Q: The target is a Streptomyces protein of peptidase inhibitor family I36: MGAGPALAAPGAYVTVGYGINACESGKLCLYKDVNHNSRATHAVMLTNRNVNSLSNYEFDNKASSYVNRSGRVVTLYKGQLHKGAEMTLDPGNRARVFPTGWDDTITSIKFH
The starting binder is a nanobody: QVQLVESGGGLVQAGGSLRLSCAASGRTKSLYFMAWFRQAPGKEREFVAAVGLFGRTHYADSVKGRFTISRDNAKNTVFLQMNSLKPEDTAVYYCAANKKVYGVGGEGQYPYWGQGTQVTVSS

Predicted structure:
């Protein structure tokens, strides 16, 4: 991230994609469907920075699988503003489904 | 890639109603938001309303309670029902769509635009 006059592309965004390859290197990725949207393309939330509320991306309470390609420890929260129940993802962690009680619950994200 | 075609504009008396339609064609499976913007002569284009992939709607404060956006995903069509129209609603209305959302709900950047349809509200 340089100090030049041009702004870098936003480090947090939602798009539509499928498979592990929809997750850019350097990002934490949350997928709408299990197995990384492998059956059909659907929403993917990508971020390399804190997200105070996934509702700004219309992706709150949507995630069913994840890939942590950010290289950082990431905490996922059931509440907005990094509140409520939390789970921590080590660098490189990925899952085709969330643990029991966590599917469709994620609303904020914090990087460490 | 994606073409957007608006219809339904016209001349209407203040207090009246109009329904705008926008049909998307091309690679529409990856559209995230579909939206309406408007531009009056001599003014900057402004956001009116948007609806996302999951059906959540967003409105500019100036149209809340009077305008309703809706989306038919099967037909890749977005509608704007405009009720209680005022002379200040007079503008060219543009349909827009995007594939990526950068965190401001439906007011983000839109790479795909229609040619616009004129709405004129007479007093």
């Amino acid at each position: 991230m340089g100090a030049g006059p041009a702004l870098a592309a936003p480090g947090a965004y939602v798009t539509v994609g499928y498979g592990i390859n929809a997750c850019e290197s350097g990002k934490l990725c949350l997928y709408k469907d299990v197995n990384h949207n492998s059956r059909a393309t659907h929403a993917v939330m990508l971020t390399n920075r804190n997200v105070n509320s996934l509702s700004n991306y219309e992706f709150d309470n949507k995630a069913s699988s994840y890939v942590n390609r950010s290289g950082r420890v990431v905490t996922l929260y059931k509440g907005q503003l990094h509140k409520g129940a939390e789970m921590t993802l080590d660098p490189g962690n990925r899952a085709r489904v969330f643990p029991t009680g966590w599917d469709d619950t994620i609303t904020s994200i914090k990087f460490h | 890639q994606v073409q957007l075609v608006e219809s339904g504009g016209g001349l209407v008396q203040a207090g009246g109603s109009l329904r705008l339609s926008c049909a998307a064609s091309g690679r529409t499976k990856s559209l995230y938001f579909m939206a309406w913007f408007r531009q009056a002569p001599g003014k900057e284009r402004e956001f009116v309303a948007a609806v996302g992939l999951f059906g959540r709607t967003h409105y500019a404060d100036s149209v809340k309670g009077r305008f309703t956006i809706s989306r038919d995903n099967a037909k890749n069509t977005v509608f704007l029902q405009m009720n209680s129209l005022k002379p200040e609603d007079t503008a060219v209305y543009y349909c827009a769509a995007n594939k990526k959302v950068y965190g401001v709900g439906g007011e983000g950047q839109y790479p795909y635009w229609g040619q616009g349809t004129q709405v004129t509200v007479s007093s």
How does it sit?

A: Every structure and outcome here is computed, with no assay behind it. Numbering runs sequentially along each chain. In CDR3, the Lys99 and Val101 backbones hydrogen-bond to target Thr15 and Val14, while Lys100 and Tyr102 lie against target Tyr13. In CDR1, Tyr32 covers target Val14, Thr15 and Ala43. In CDR2, Phe54 rests around target His42, and Arg56 forms a salt bridge with target Asp60. This design is the current lead.

Q: With asparagine in place of Phe33, serine in place of Gly103 and alanine in place of Gly105, is predicted binding worse?

A: Yes, worse. Position 33 leaves target Glu58, and position 105 loses its backbone hydrogen bond to target Asn56. Ser103 merely grazes target Gly4. The lead stands.

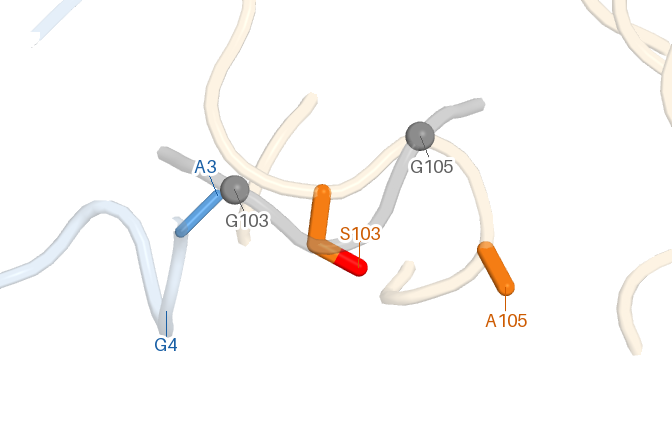
Serine at 103 and alanine at 105 with target Ala3 and Gly4; old side chains are gray, new ones orange and target residues blue. In every panel, a dashed line is a polar contact in that particular model; some don't hold up in repeat predictions, and the text doesn't count them.

Q: Estimate the effect of serine in place of Tyr32, isoleucine in place of Leu53, tyrosine in place of Phe54 and leucine in place of Tyr102.

A: Predicted binding suffers badly, and no reliable pose emerges. Three aromatic residues that lay against the target change together, so the blame cannot be divided.

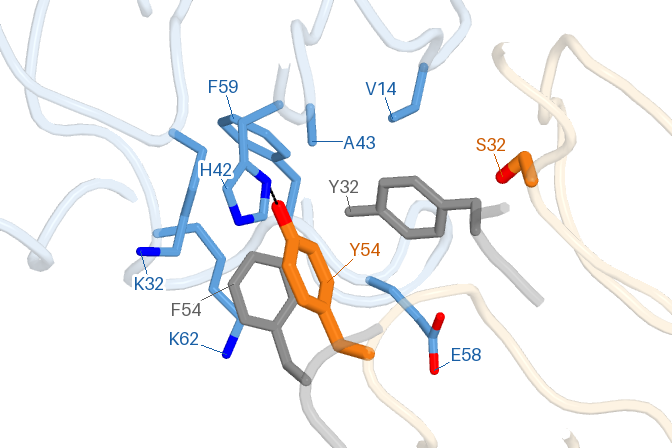
Tyrosine at 54 and serine at 32 with target Val14, His42 and Ala43.

Q: Do serine in place of Phe54, tyrosine in place of Arg56 and tryptophan in place of Tyr102 weaken or strengthen the modelled grip?

A: They weaken it greatly, leaving the placement uncertain. Serine lacks Phe54's ring, and tyrosine cannot form a salt bridge with target Asp60.

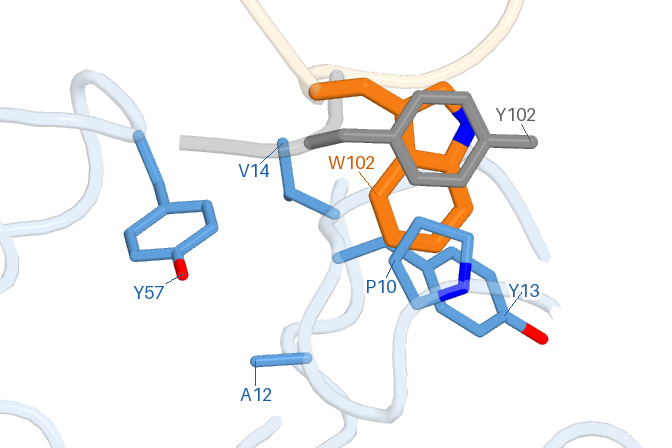
Tryptophan at 102, overlaid on the earlier pose, with target Pro10 and Tyr13.

Q: Would you expect lysine in place of Ser30, isoleucine in place of Phe54, aspartate in place of Gly55 and asparagine in place of Gly103 to loosen the hold?

A: Yes, the predicted hold is far looser, with no dependable pose. Losing Phe54's flat ring or the glycines' flexibility could contribute.

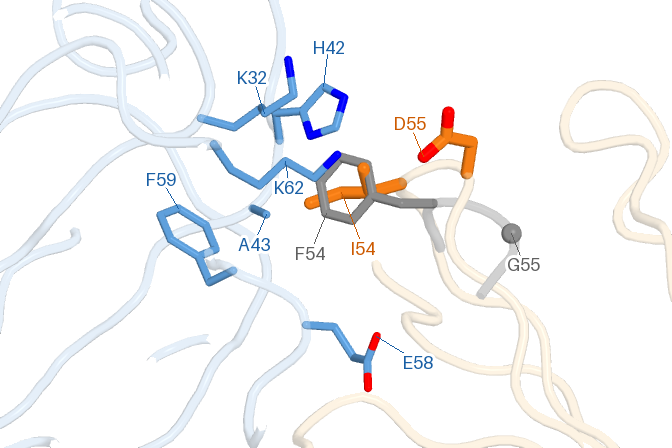
Isoleucine at 54 and aspartate at 55 with target His42 and Glu58.

Q: How do threonine in place of Ser30, alanine in place of Tyr32 and methionine in place of Lys100 change affinity?

A: They sharply lower predicted affinity, and the docking is unresolved. Alanine offers little to cover target Val14 and Thr15, and methionine removes the charge beside target Tyr13.

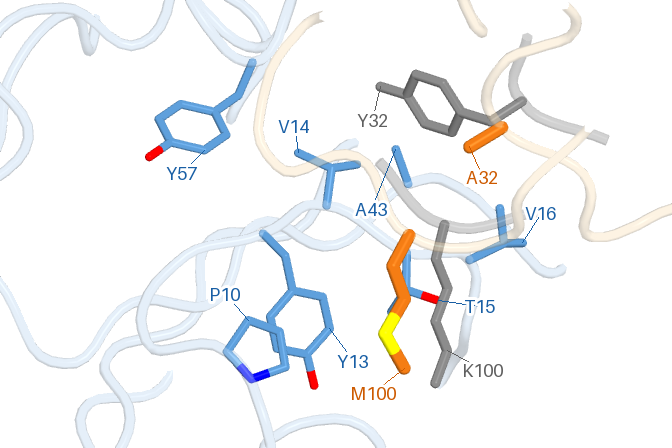
Alanine at 32 and methionine at 100 with target Tyr13, Val14 and Thr15.

Q: With phenylalanine in place of Tyr32, arginine in place of Gly52, valine in place of Leu53 and asparagine in place of Gly103, is binding stronger or weaker?

A: Much weaker in the prediction, without a trustworthy pose. Gly52 sits close to target Glu58, where arginine may be too bulky despite its complementary charge.

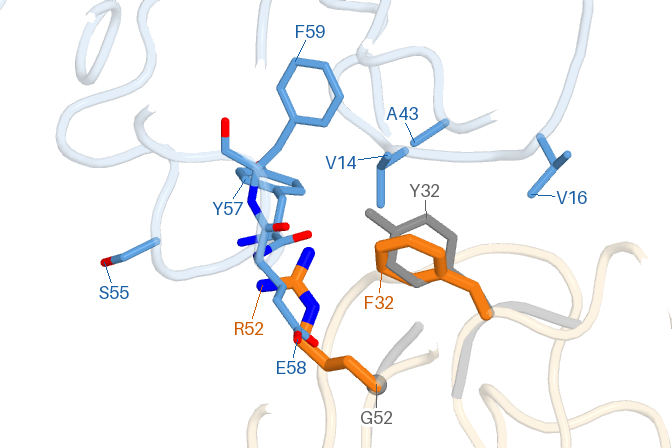
Phenylalanine at 32 and arginine at 52, overlaid on the earlier pose, with target Val14 and Glu58.

Q: Is predicted binding worse with tyrosine in place of Phe54, methionine in place of Tyr102 and leucine in place of Gly103?

A: Yes, far worse, with no convincing placement. Methionine gives up the ring that lay against target Pro10 and Tyr13, though the other replacements may matter too. The starting design still leads.

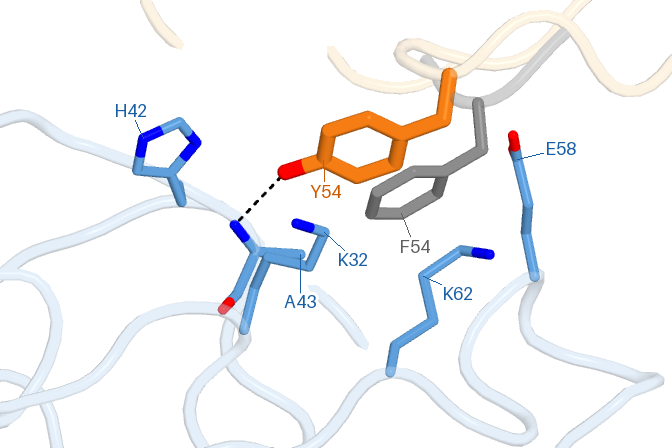
Tyrosine at 54 with target Lys32, His42 and Ala43.

Q: Estimate the effect of valine in place of Tyr32, alanine in place of Phe33 and arginine in place of Lys100.

A: Predicted binding improves greatly, making this the current lead. Arg100 keeps lysine's packing on target Tyr13 and adds a hydrogen bond, plausibly through its longer reach. Val32 retains target Thr15, and Leu53 gains target Ala43. Ala33 leaves target Glu58, so that contact appears dispensable.

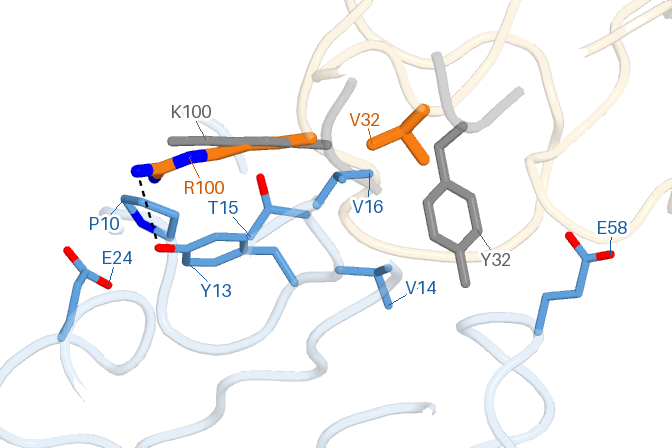
Valine at 32 and arginine at 100 with target Tyr13, Thr15 and Glu24.

Q: Do glutamate in place of Gly103, glutamate in place of Gly108 and aspartate in place of Pro111 weaken or strengthen the modelled grip?

A: They weaken it, and the lead stands. None of the acids finds a firm partner; Glu108 only brushes target Ala3. The contacts do little to explain the decline.

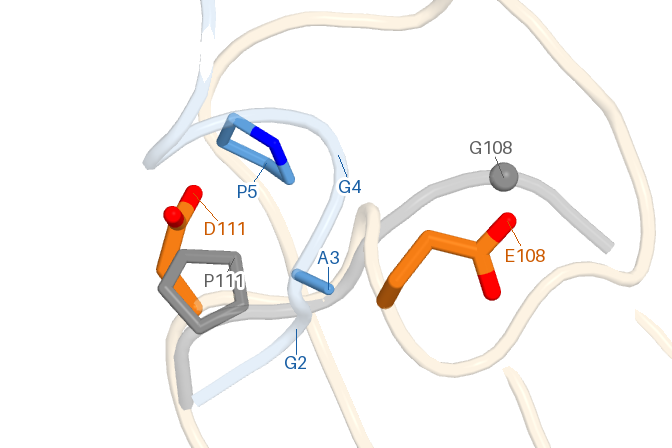
Glutamate at 108 and aspartate at 111 with target Ala3 and Gly4.

Q: Would you expect serine in place of Gly52, glycine in place of Arg56, leucine in place of Val101 and glutamate in place of Gly103 to loosen the hold?

A: No, the predicted hold tightens, and this becomes the current lead. The pose shifts toward target Val14 for Phe54, and the bridge to target Asp60 goes. Target Glu58 is now held by Ser52's hydroxyl, Gly56's backbone and Leu101's longer side chain. Glu103, partnerless in the previous step, settles against target Asn56 and Tyr57.

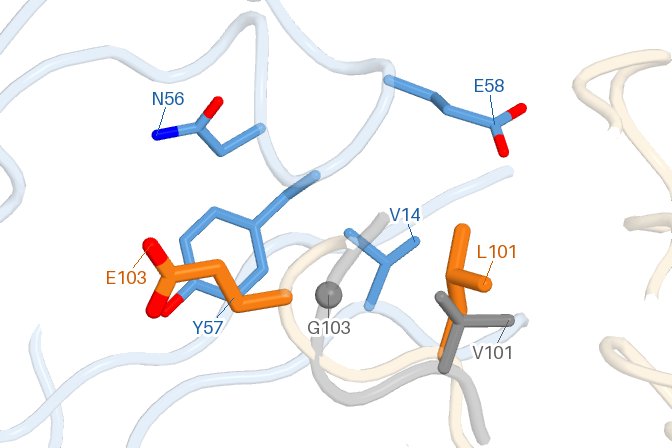
Leucine at 101 and glutamate at 103 with target Asn56, Tyr57 and Glu58.

Q: How do glycine in place of Ser30, serine in place of Asn98, asparagine in place of Val104 and glutamate in place of Gly108 change affinity?

A: They raise predicted affinity, and all four carry forward. None makes a firm contact, and position 104 loses its backbone bond to target Asn56. Glu103 gains a hydrogen bond to target Tyr57, so the benefit may be indirect.

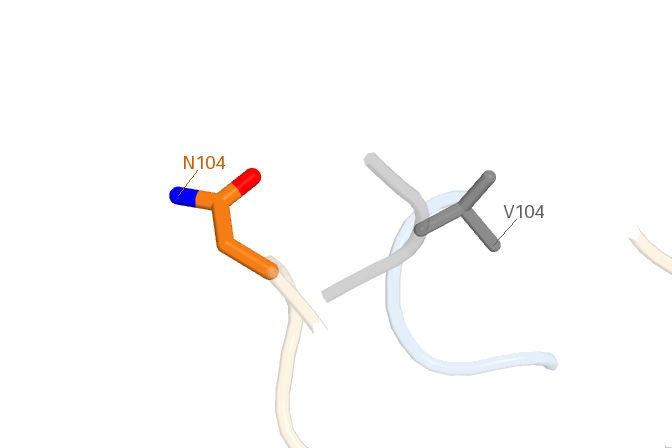
Asparagine at 104, with no target residue near enough to draw.

Q: With alanine in place of Leu53, threonine in place of Gly55, lysine in place of Arg100 and serine in place of Tyr102, is binding stronger or weaker?

A: Far weaker, as modelled. Lys100 lacks arginine's hydrogen bond to target Tyr13 and its salt bridge with target Glu24, so charge alone seems insufficient. Little Ser102 only skims target Pro10 and Tyr13.

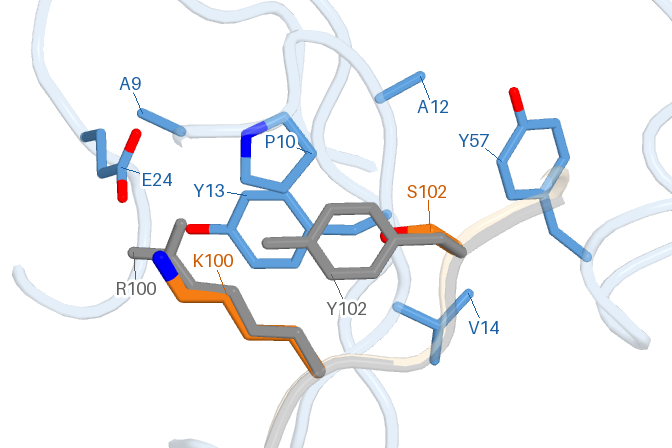
Lysine at 100 and serine at 102 with target Pro10, Tyr13 and Glu24.

Q: Is predicted binding worse with leucine in place of Ser52, threonine in place of Gly56 and asparagine in place of Tyr102?

A: Yes, much worse. The pose shifts, and Leu52 cannot supply serine's hydrogen bond to target Glu58, although Thr56 adds one. Asn102 keeps target Pro10 but loses target Tyr13, as does Arg100's hydrogen bond.

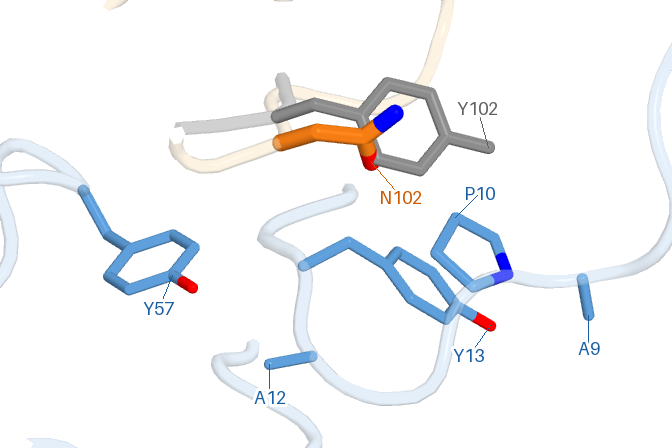
Asparagine at 102 with target Pro10 and Tyr13.

Q: Estimate the effect of alanine in place of Phe54, valine in place of Gly56, methionine in place of Tyr102 and aspartate in place of Glu103.

A: Predicted binding is severely impaired. Ala54 abandons the hydrophobic patch of target Val14, Val16 and Ala43, and Val56 loses the backbone bond to target Glu58. Met102 packing and Arg100 hydrogen bonding both miss target Tyr13. Asp103 keeps most of glutamate's contacts.

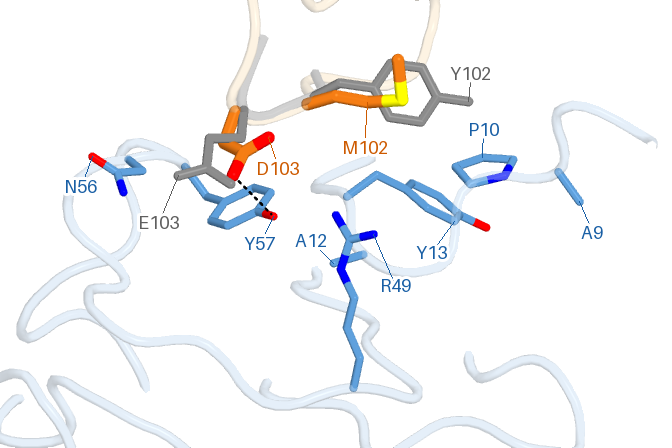
Methionine at 102 and aspartate at 103 with target Pro10, Tyr13 and Tyr57.

Q: Do asparagine in place of His58, phenylalanine in place of Gly105 and asparagine in place of Gln109 weaken or strengthen the modelled grip?

A: They strengthen it, giving a new current lead. The contacts don't show why: none of the three engages the target firmly, and Glu103 loses its hydrogen bonds to target Asn56 and Tyr57.

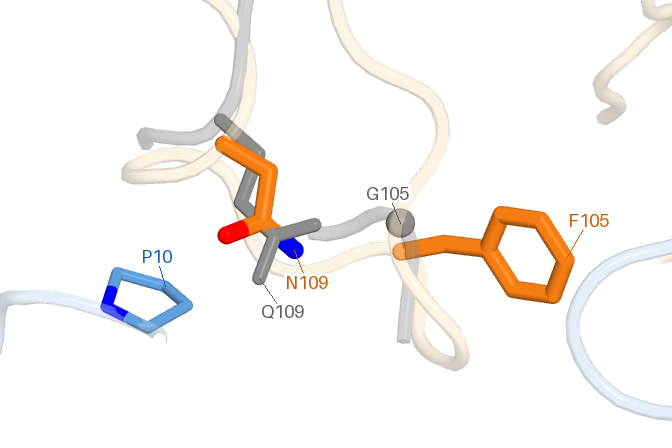
Asparagine at 109 and phenylalanine at 105 with target Pro10.

Q: Would you expect tyrosine in place of Leu53, methionine in place of Gly56 and aspartate in place of Tyr102 to loosen the hold?

A: Yes, the predicted hold loosens greatly. The pose shifts, Tyr53 finds no partner, and Met56 forfeits the backbone bond to target Glu58. Asp102 no longer covers target Tyr13, and Arg100 again loses its hydrogen bond there, suggesting Tyr102 helps position it.

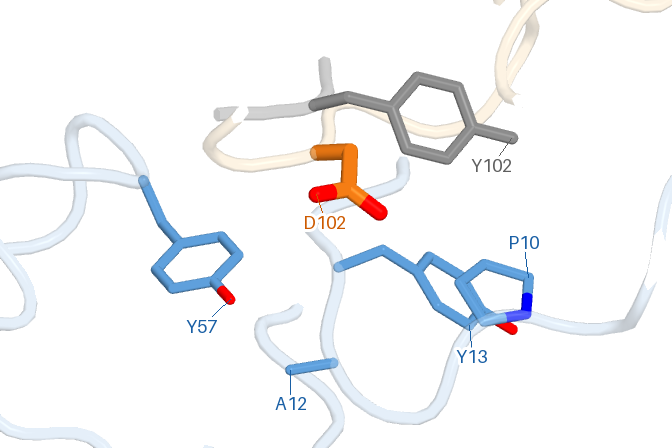
Aspartate at 102 with target Pro10 and Tyr13.

Q: Which design is best overall?

A: The lead from the step introducing Phe105, predicted to bind far better than the start: QVQLVESGGGLVQAGGSLRLSCAASGRTKGLVAMAWFRQAPGKEREFVAAVSLFGGTNYADSVKGRFTISRDNAKNTVFLQMNSLKPEDTAVYYCAASKRLYENFGEENYPYWGQGTQVTVSS

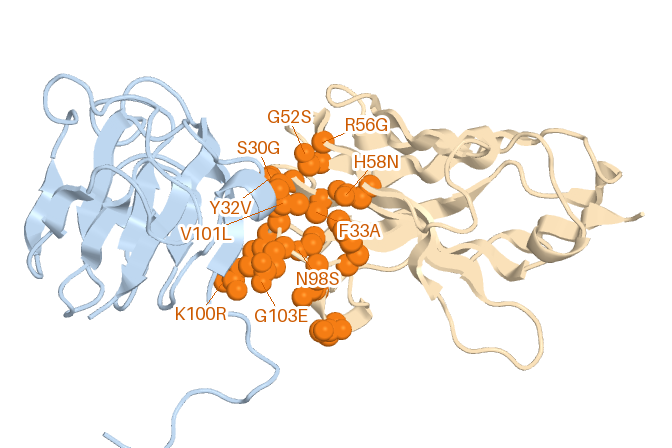
The final complex, with the target pale blue, the binder pale orange and changed side chains as orange spheres.

Q: What does this target want from a binder?

A: The predictions favor backbone hydrogen bonds from positions 99 and 101 to target Thr15 and Val14, flanked by hydrophobic Val32 and Phe54 over target Thr15, Val16 and Ala43. They favor Arg100 reaching target Tyr13 and Glu24, with Tyr102's ring against target Pro10 and Tyr13. Target Glu58 suits a small hydrogen-bond donor at 52, glycine at 56 and leucine at 101. Glu103 lies against target Asn56 and Tyr57 and pairs with target Arg49.

They disfavor replacing Leu53, Phe54 or Tyr102, putting bulk at 52, or giving Gly56 a side chain again. Every step doing so fares far worse, but replacements always come in groups, so each single preference remains an inference.